Mutations in a nanobody designed against a Brevibacillus pimeloyl-CoA synthesis protein

The target is the pimeloyl-CoA synthesis protein of Brevibacillus, or possibly one domain of it: MKAVMLWINGWAMPDEVWEPIVDALDDCEHRGPDYSRIVHPEQFYTAVREQLSPLRSMPLIVIGWSMGGMLGLRLAQESAVDGLIAIGTAARFVGSRGDGSSGWQDTHLRLMSRKLTRNREQVIGDFHYSMFTQAERERIADVGVRLADKWPQPTLLAGLSYLQKEDCSPLLPEIACPVTVIHGTEDGICPYRAGVELASGLSASALSASALSSARLVSVPGGGHAIPLLYPEIIIEEAKRMVGRYGK

The starting binder is this nanobody, numbered sequentially along its chain: QVQLAESGGGLVQAGGSLRLSCAASGRGFSNYTMGWFRQAPGKERDFVAGILPDGYYSYYADSVKGRFTITRDNYKNTLYLQMDSLKPEDTAVYYCKGVGPEPGEVEPVEVWGQGTLVTVSS

Here is the predicted structure of the unmutated complex.
Amino acid sequence: MKAVMLWINGWAMPDEVWEPIVDALDDCEHRGPDYSRIVHPEQFYTAVREQLSPLRSMPLIVIGWSMGGMLGLRLAQESAVDGLIAIGTAARFVGSRGDGSSGWQDTHLRLMSRKLTRNREQVIGDFHYSMFTQAERERIADVGVRLADKWPQPTLLAGLSYLQKEDCSPLLPEIACPVTVIHGTEDGICPYRAGVELASGLSASALSASALSSARLVSVPGGGHAIPLLYPEIIIEEAKRMVGRYGK
Amino acid sequence: QVQLAESGGGLVQAGGSLRLSCAASGRGFSNYTMGWFRQAPGKERDFVAGILPDGYYSYYADSVKGRFTITRDNYKNTLYLQMDSLKPEDTAVYYCKGVGPEPGEVEPVEVWGQGTLVTVSS
Repeated sequence: MKAVMLWINGWAMPDEVWEPIVDALDDCEHRGPDYSRIVHPEQFYTAVREQLSPLRSMPLIVIGWSMGGMLGLRLAQESAVDGLIAIGTAARFVGSRGDGSSGWQDTHLRLMSRKLTRNREQVIGDFHYSMFTQAERERIADVGVRLADKWPQPTLLAGLSYLQKEDCSPLLPEIACPVTVIHGTEDGICPYRAGVELASGLSASALSASALSSARLVSVPGGGHAIPLLYPEIIIEEAKRMVGRYGK
Repeated sequence: QVQLAESGGGLVQAGGSLRLSCAASGRGFSNYTMGWFRQAPGKERDFVAGILPDGYYSYYADSVKGRFTITRDNYKNTLYLQMDSLKPEDTAVYYCKGVGPEPGEVEPVEVWGQGTLVTVSS
């Protein structure tokens, strides 16, 4: 096995989103966190950390989508992660007070949480709809079965709370591993500007100019939030590039 | 292509204050993470302070924390370093640096200024 690959889903997304990508990387060991018993936001990161052992001297490559990218950033700062691929990810999902340019507003997430308690199917349906651009919705038939809503309701609520509270901005100067940022130019969930800012922050050094790895920014022209579903080839290519840094 | 020019260096007495500026020309300053570095005579270039593109988060070397303040004005395309409580060991050439994506490039671009000398007399 060339590497351990840790796949971290976006909010409300099932493991099936990764199937075509995982199948194309058959020389790697694949892992994913178990979210089946999560009822508090801090438990997501605990579930991610539980996947770290045993590595048996293999490199660890983390692939995180949206919320999963934020968990990946935290993991890469705290642990010996050998590479990170962050997809449709903002360092901070909820913008600062009076600034919505980098993410959502606090009030939007609180409203969404209240609606989820009463109208789960509507909230999930609206989220799925927003993941795609208008042009991409003509392609939904290609991917529809991999959108199945499988998260327990307490887990969905905990995920919204995680997105509301998490701020990875202080972590960016501390991340030493190679990072690839993949972001759709028309992403309606995490604006493209958030991906640009993430890649820039990950390329900065607090310690010295020679000590940092550069973050790559891979733009997906016309792409929305659902990159793993509609553009799996880009993720496969970047995963193989990352693994190749440690092999022959 | 972003180009950087530092100004505001000079001679100051220990305990004094000085404000450095780094003017950016070209496009895309607001997409860059910006920082200050310094190089004392005969030493390597050392990190001083950094600030993320939107100015939301700034970070500092331990040796200057609490005395130096990095800020940016994305409207004026200018980076600042306010240096208070200066010590003789702060004597160095100070450089600004920017790191960020450029259109058509997958790899980030790094740019440096020419430097401005700060001398702190005892």

All structures and binding effects here are predictions from computer models, not measurements.

With the starting binder as the reference, the double mutation Y56N and Y59D sharply lowers predicted affinity. In the binder's CDR2, Y56 lies against target R92 and hydrogen-bonds to D167, while Y59 covers target P173 and A206. The mutant has no reliable placement on the target. Short polar side chains probably cannot replace both rings, though neither mutation can be blamed alone.

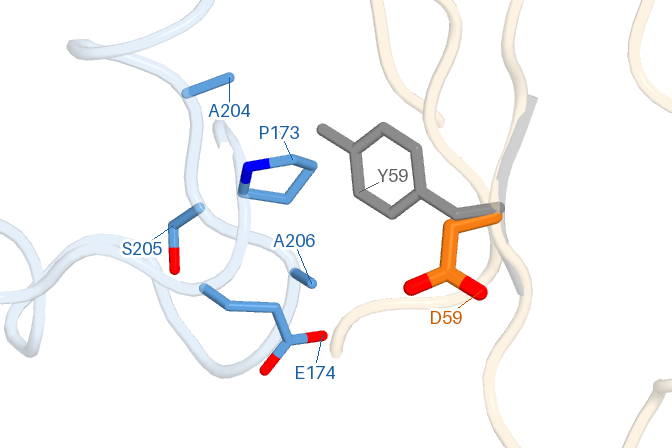
Y59D on the reference pose near target P173, E174 and A206, with the old side chain gray, the new one orange and target residues blue. Here and below, any dashes link polar atoms that lie close in one sampled model; the text goes by what most predictions agree on, which may be fewer bonds.

As a variant of the reference, the mutant with V99T and P101S is predicted to be a far weaker binder. In CDR3, V99 rests on target S203 and makes a backbone hydrogen bond to S200, while P101 sits against target V196, S200 and L217. Both mutations put a hydroxyl on a previously nonpolar position, which may disturb this packing, but no dependable complex emerges to show how.

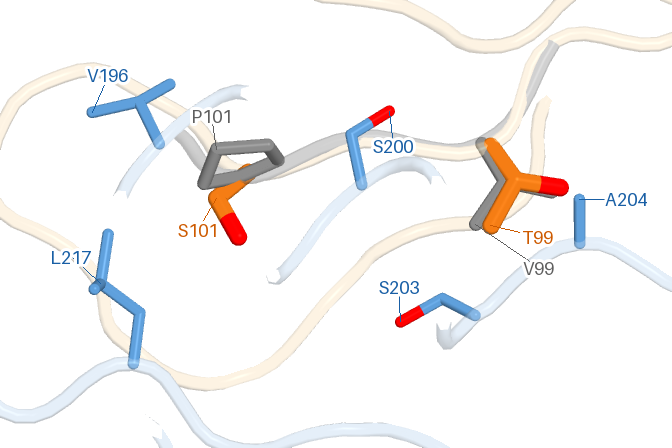
V99T and P101S on the reference pose, with target V196, S200, S203 and L217.

The binder is altered by Y56F and P108D, and its modelled grip is greatly loosened. Phenylalanine lacks the hydroxyl that bonds to target D167, and aspartate puts a charge where the rigid CDR3 proline meets target S203. Either could be costly, and the mutant's position is too uncertain to tell.

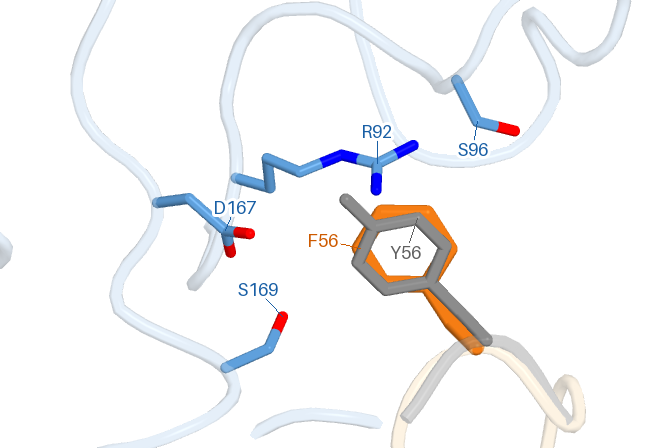
Y56F on the reference pose, with target R92, D167 and S169.

Think of Y56R as an upgrade to predicted binding. The arginine gives up the tyrosine's contacts with target R92 and D167 and forms a salt bridge with target D99. Elsewhere, binder S30 gains a hydrogen bond to target R193. These gains apparently outweigh placing a positive charge near R92, and the mutant becomes the reference.

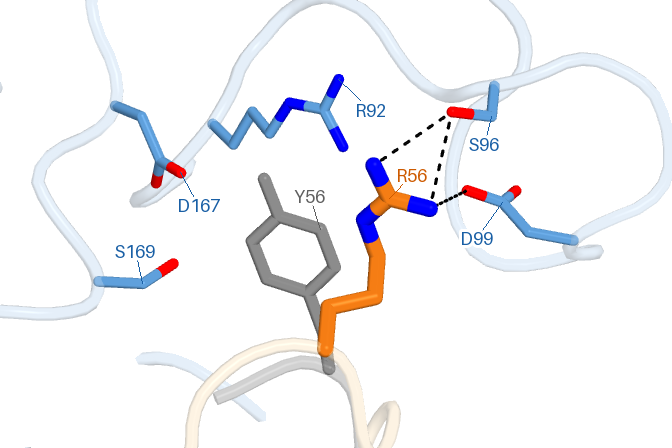
Y56R among target R92, D99, D167 and S169.

With this reference as the baseline, D54S and V106T together raise predicted affinity. In CDR2, D54 holds a negative charge close to target E197, whereas serine hydrogen-bonds to that glutamate. In CDR3, threonine preserves valine's contact with target R216 and its backbone pairing with L217. Binder R56 gains a hydrogen bond to target S169, while binder S30, T33 and V99 each lose one. Relief of charge repulsion is a plausible explanation, although D54S is not tested alone. Both mutations join the reference.

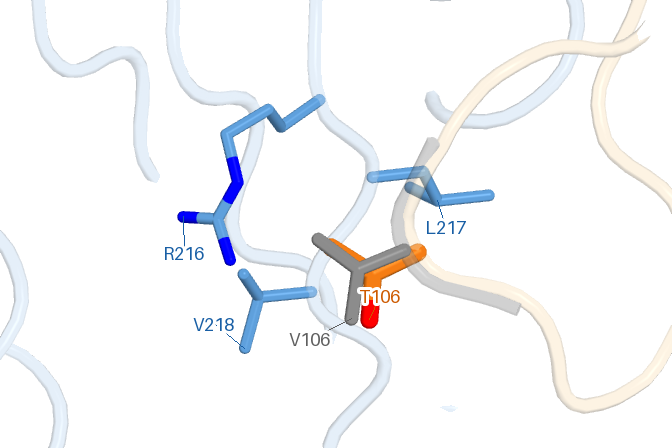
V106T beside target R216, L217 and V218.

As a variant of the new reference, P53K is expected to be a much weaker binder. This CDR2 proline leans on target E197. A lysine could in principle pair with the glutamate, yet the mutant finds no convincing binding mode. The loop may depend on proline's compact shape and restricted backbone.

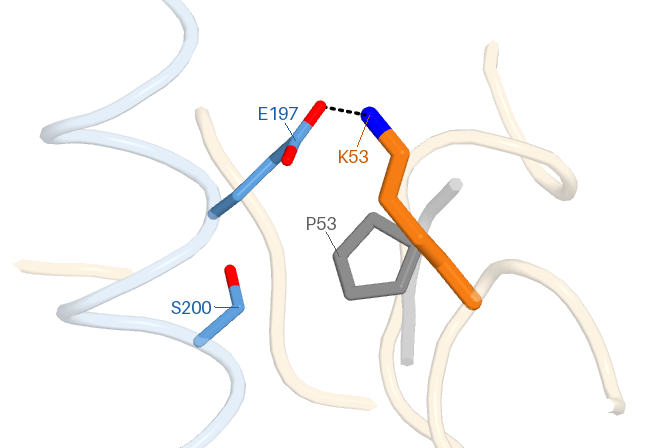
P53K near target E197 and S200.

Altering CDR2 by L52Q and Y57L greatly loosens the binder's computed grip. In the reference, L52 contacts target E197, and Y57 lies over target S169 and P170. In the mutant the binder shifts, so that the glutamine only grazes target P173 and S203 and the leucine settles on P173. Binder T33 loses hydrogen bonds to target S200 and G201, and new contacts, such as binder F37 with target L212, do not appear to compensate.

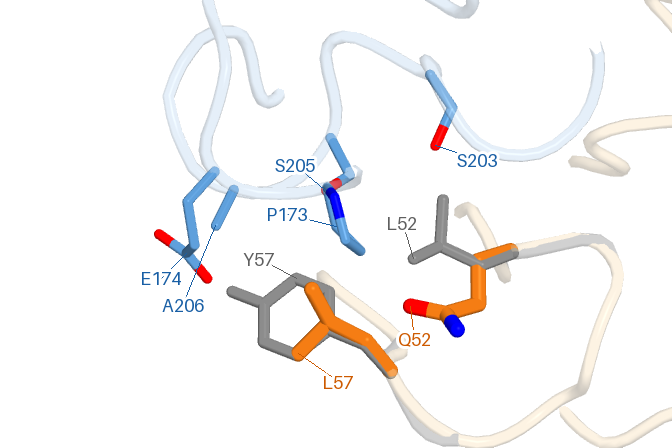
L52Q and Y57L near target P173, S203 and A206, with the old binder laid onto the new pose.

Think of P53L combined with T106V as a severe downgrade to predicted binding. The mutations remove the proline next to target E197 and restore valine next to target R216, and the complex can no longer be modelled with confidence. Earlier references accommodate V106, so suspicion falls on losing the proline, as in P53K, though this pair does not prove it.

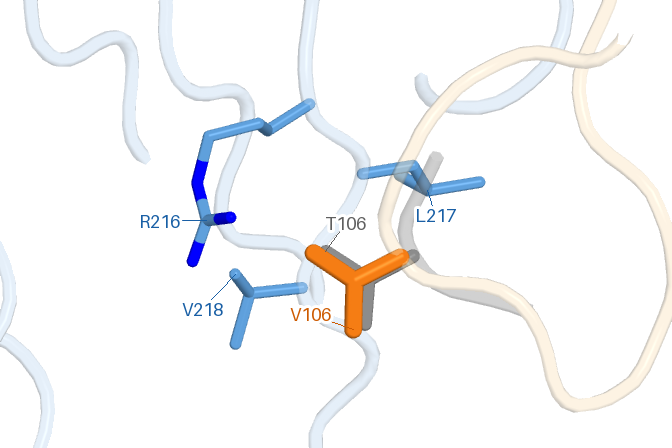
T106V beside target R216, L217 and V218.

Relative to the reference, V99T with T106N keeps predicted affinity at about baseline. Binder T99 meets target S203 as the similarly shaped valine does. Binder N106 loses the packing against target R216 but retains the backbone hydrogen bond with L217. The tolerance of V99T here suggests that P101S was the more damaging half of their earlier pairing, although the backgrounds differ. Neither mutation is kept.

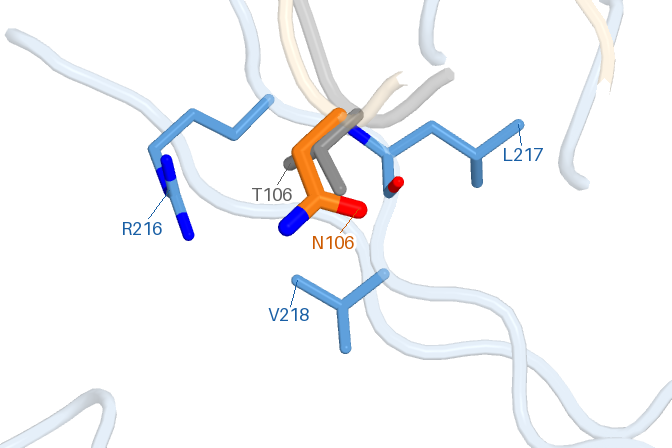
T106N beside target R216, L217 and V218.

As a variant of the reference, Y32Q is predicted to be about as effective a binder. Both tyrosine and glutamine at this CDR1 position only brush target S200, so there seems little to gain or lose. The reference keeps Y32.

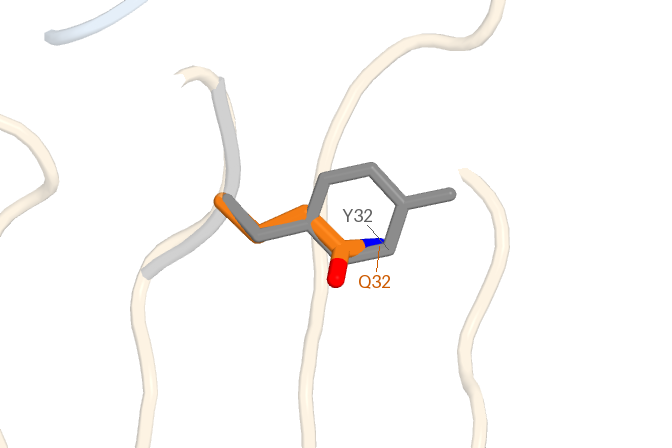
Y32Q, with no target residue close enough to be drawn.

The binder is altered by T106S, and its modelled grip is thereby loosened. Serine keeps the backbone bond with target L217 but, lacking threonine's methyl group, no longer presses against R216. Asparagine loses that same contact without an evident penalty when paired with V99T, so the contacts do not fully explain this result.

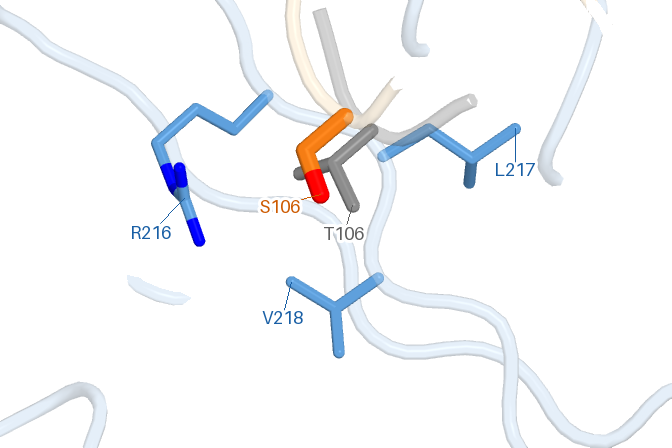
T106S beside target R216, L217 and V218.

Think of Y57V as a major downgrade to expected binding. Valine still touches target S169 and P170, but the binder moves. Its T33, F47 and L52 lose their packing against target S200, A206 and E197, respectively, and L52 meets target G201 instead. The mutant containing Y57L also shifts, which suggests that the broad tyrosine ring helps set the binder's orientation.

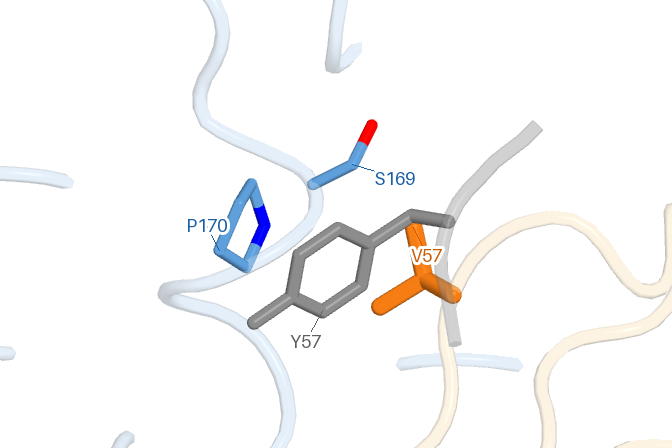
Y57V against target S169 and P170.

With the reference as the baseline, T33Q steeply lowers predicted affinity. This CDR1 threonine nestles against target S200 and A204, hydrogen-bonding to the S200 side chain and to the backbone of S200 and G201. Glutamine can also form hydrogen bonds but is probably too long for so close a fit, and the mutant has no well-defined position on the target.

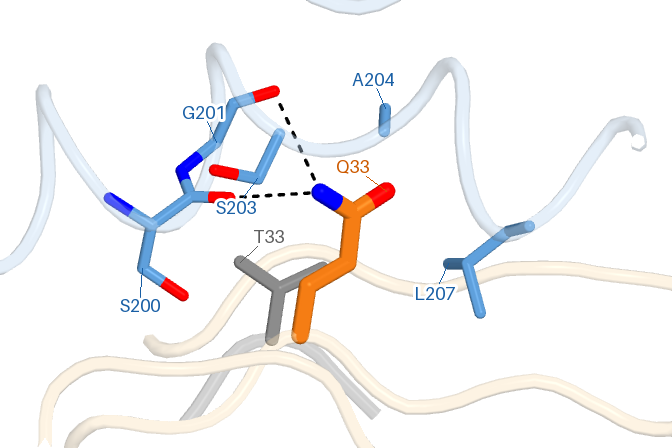
T33Q among target S200, G201, S203 and A204.

As a variant of the reference, P101Y is predicted to be a far stronger binder. The tyrosine retains proline's contacts with target S200 and L217 and trades V196 for A199. It also hydrogen-bonds to target S203 and to the backbone of A199 and A215, while binder T33 gains packing against target G201. The likely advantage is a ring that provides nonpolar contact while carrying a hydroxyl to polar groups that proline cannot engage. The mutation is kept.

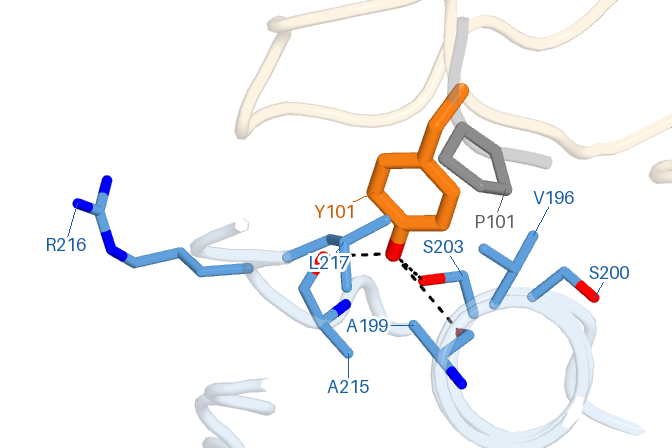
P101Y among target A199, S200, S203, A215 and L217.

The best design overall carries D54S, Y56R, P101Y and V106T. Its interface is modelled with confidence, and it is predicted to bind far better than the starting nanobody.

Its sequence is: QVQLAESGGGLVQAGGSLRLSCAASGRGFSNYTMGWFRQAPGKERDFVAGILPSGRYSYYADSVKGRFTITRDNYKNTLYLQMDSLKPEDTAVYYCKGVGYEPGETEPVEVWGQGTLVTVSS

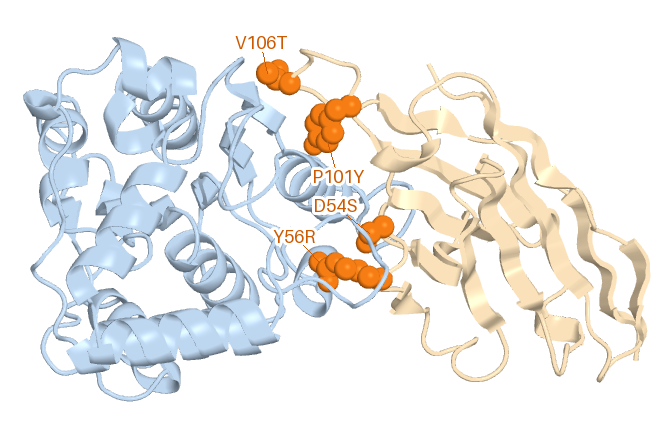
The final complex, with the target pale blue, the binder pale orange and the side chains changed by D54S, Y56R, P101Y and V106T as orange spheres.

The predictions favor a binder that fits closely around target residues V196 to S203, a largely helical stretch, and pairs with the strand from R216 to V218. Binder T33 and Y101 appear central, the first supplying a short hydroxyl side chain and the second a long aromatic one, each bonding to the target's backbone. Along the strand, the favored design has threonine at binder position 106, where serine does less well, and a salt bridge from binder E107 to target R216, which is not tested by mutation.

In CDR2, the predictions favor proline at 53, tyrosine at 57 and, on the evidence of a double mutant, a small neutral hydrogen-bond donor at 54 facing target E197. Arginine is preferred to tyrosine at 56, where it finds an acidic partner on the target, D99 at first and E197 in the final model. Binder L52, Y59 and P108 are prudent to retain, though each is changed only alongside another residue, while positions 32 and 99 seem to allow some latitude. The models argue against lengthening T33, replacing P53, shrinking Y57 and, more tentatively, placing a negative charge beside target E197.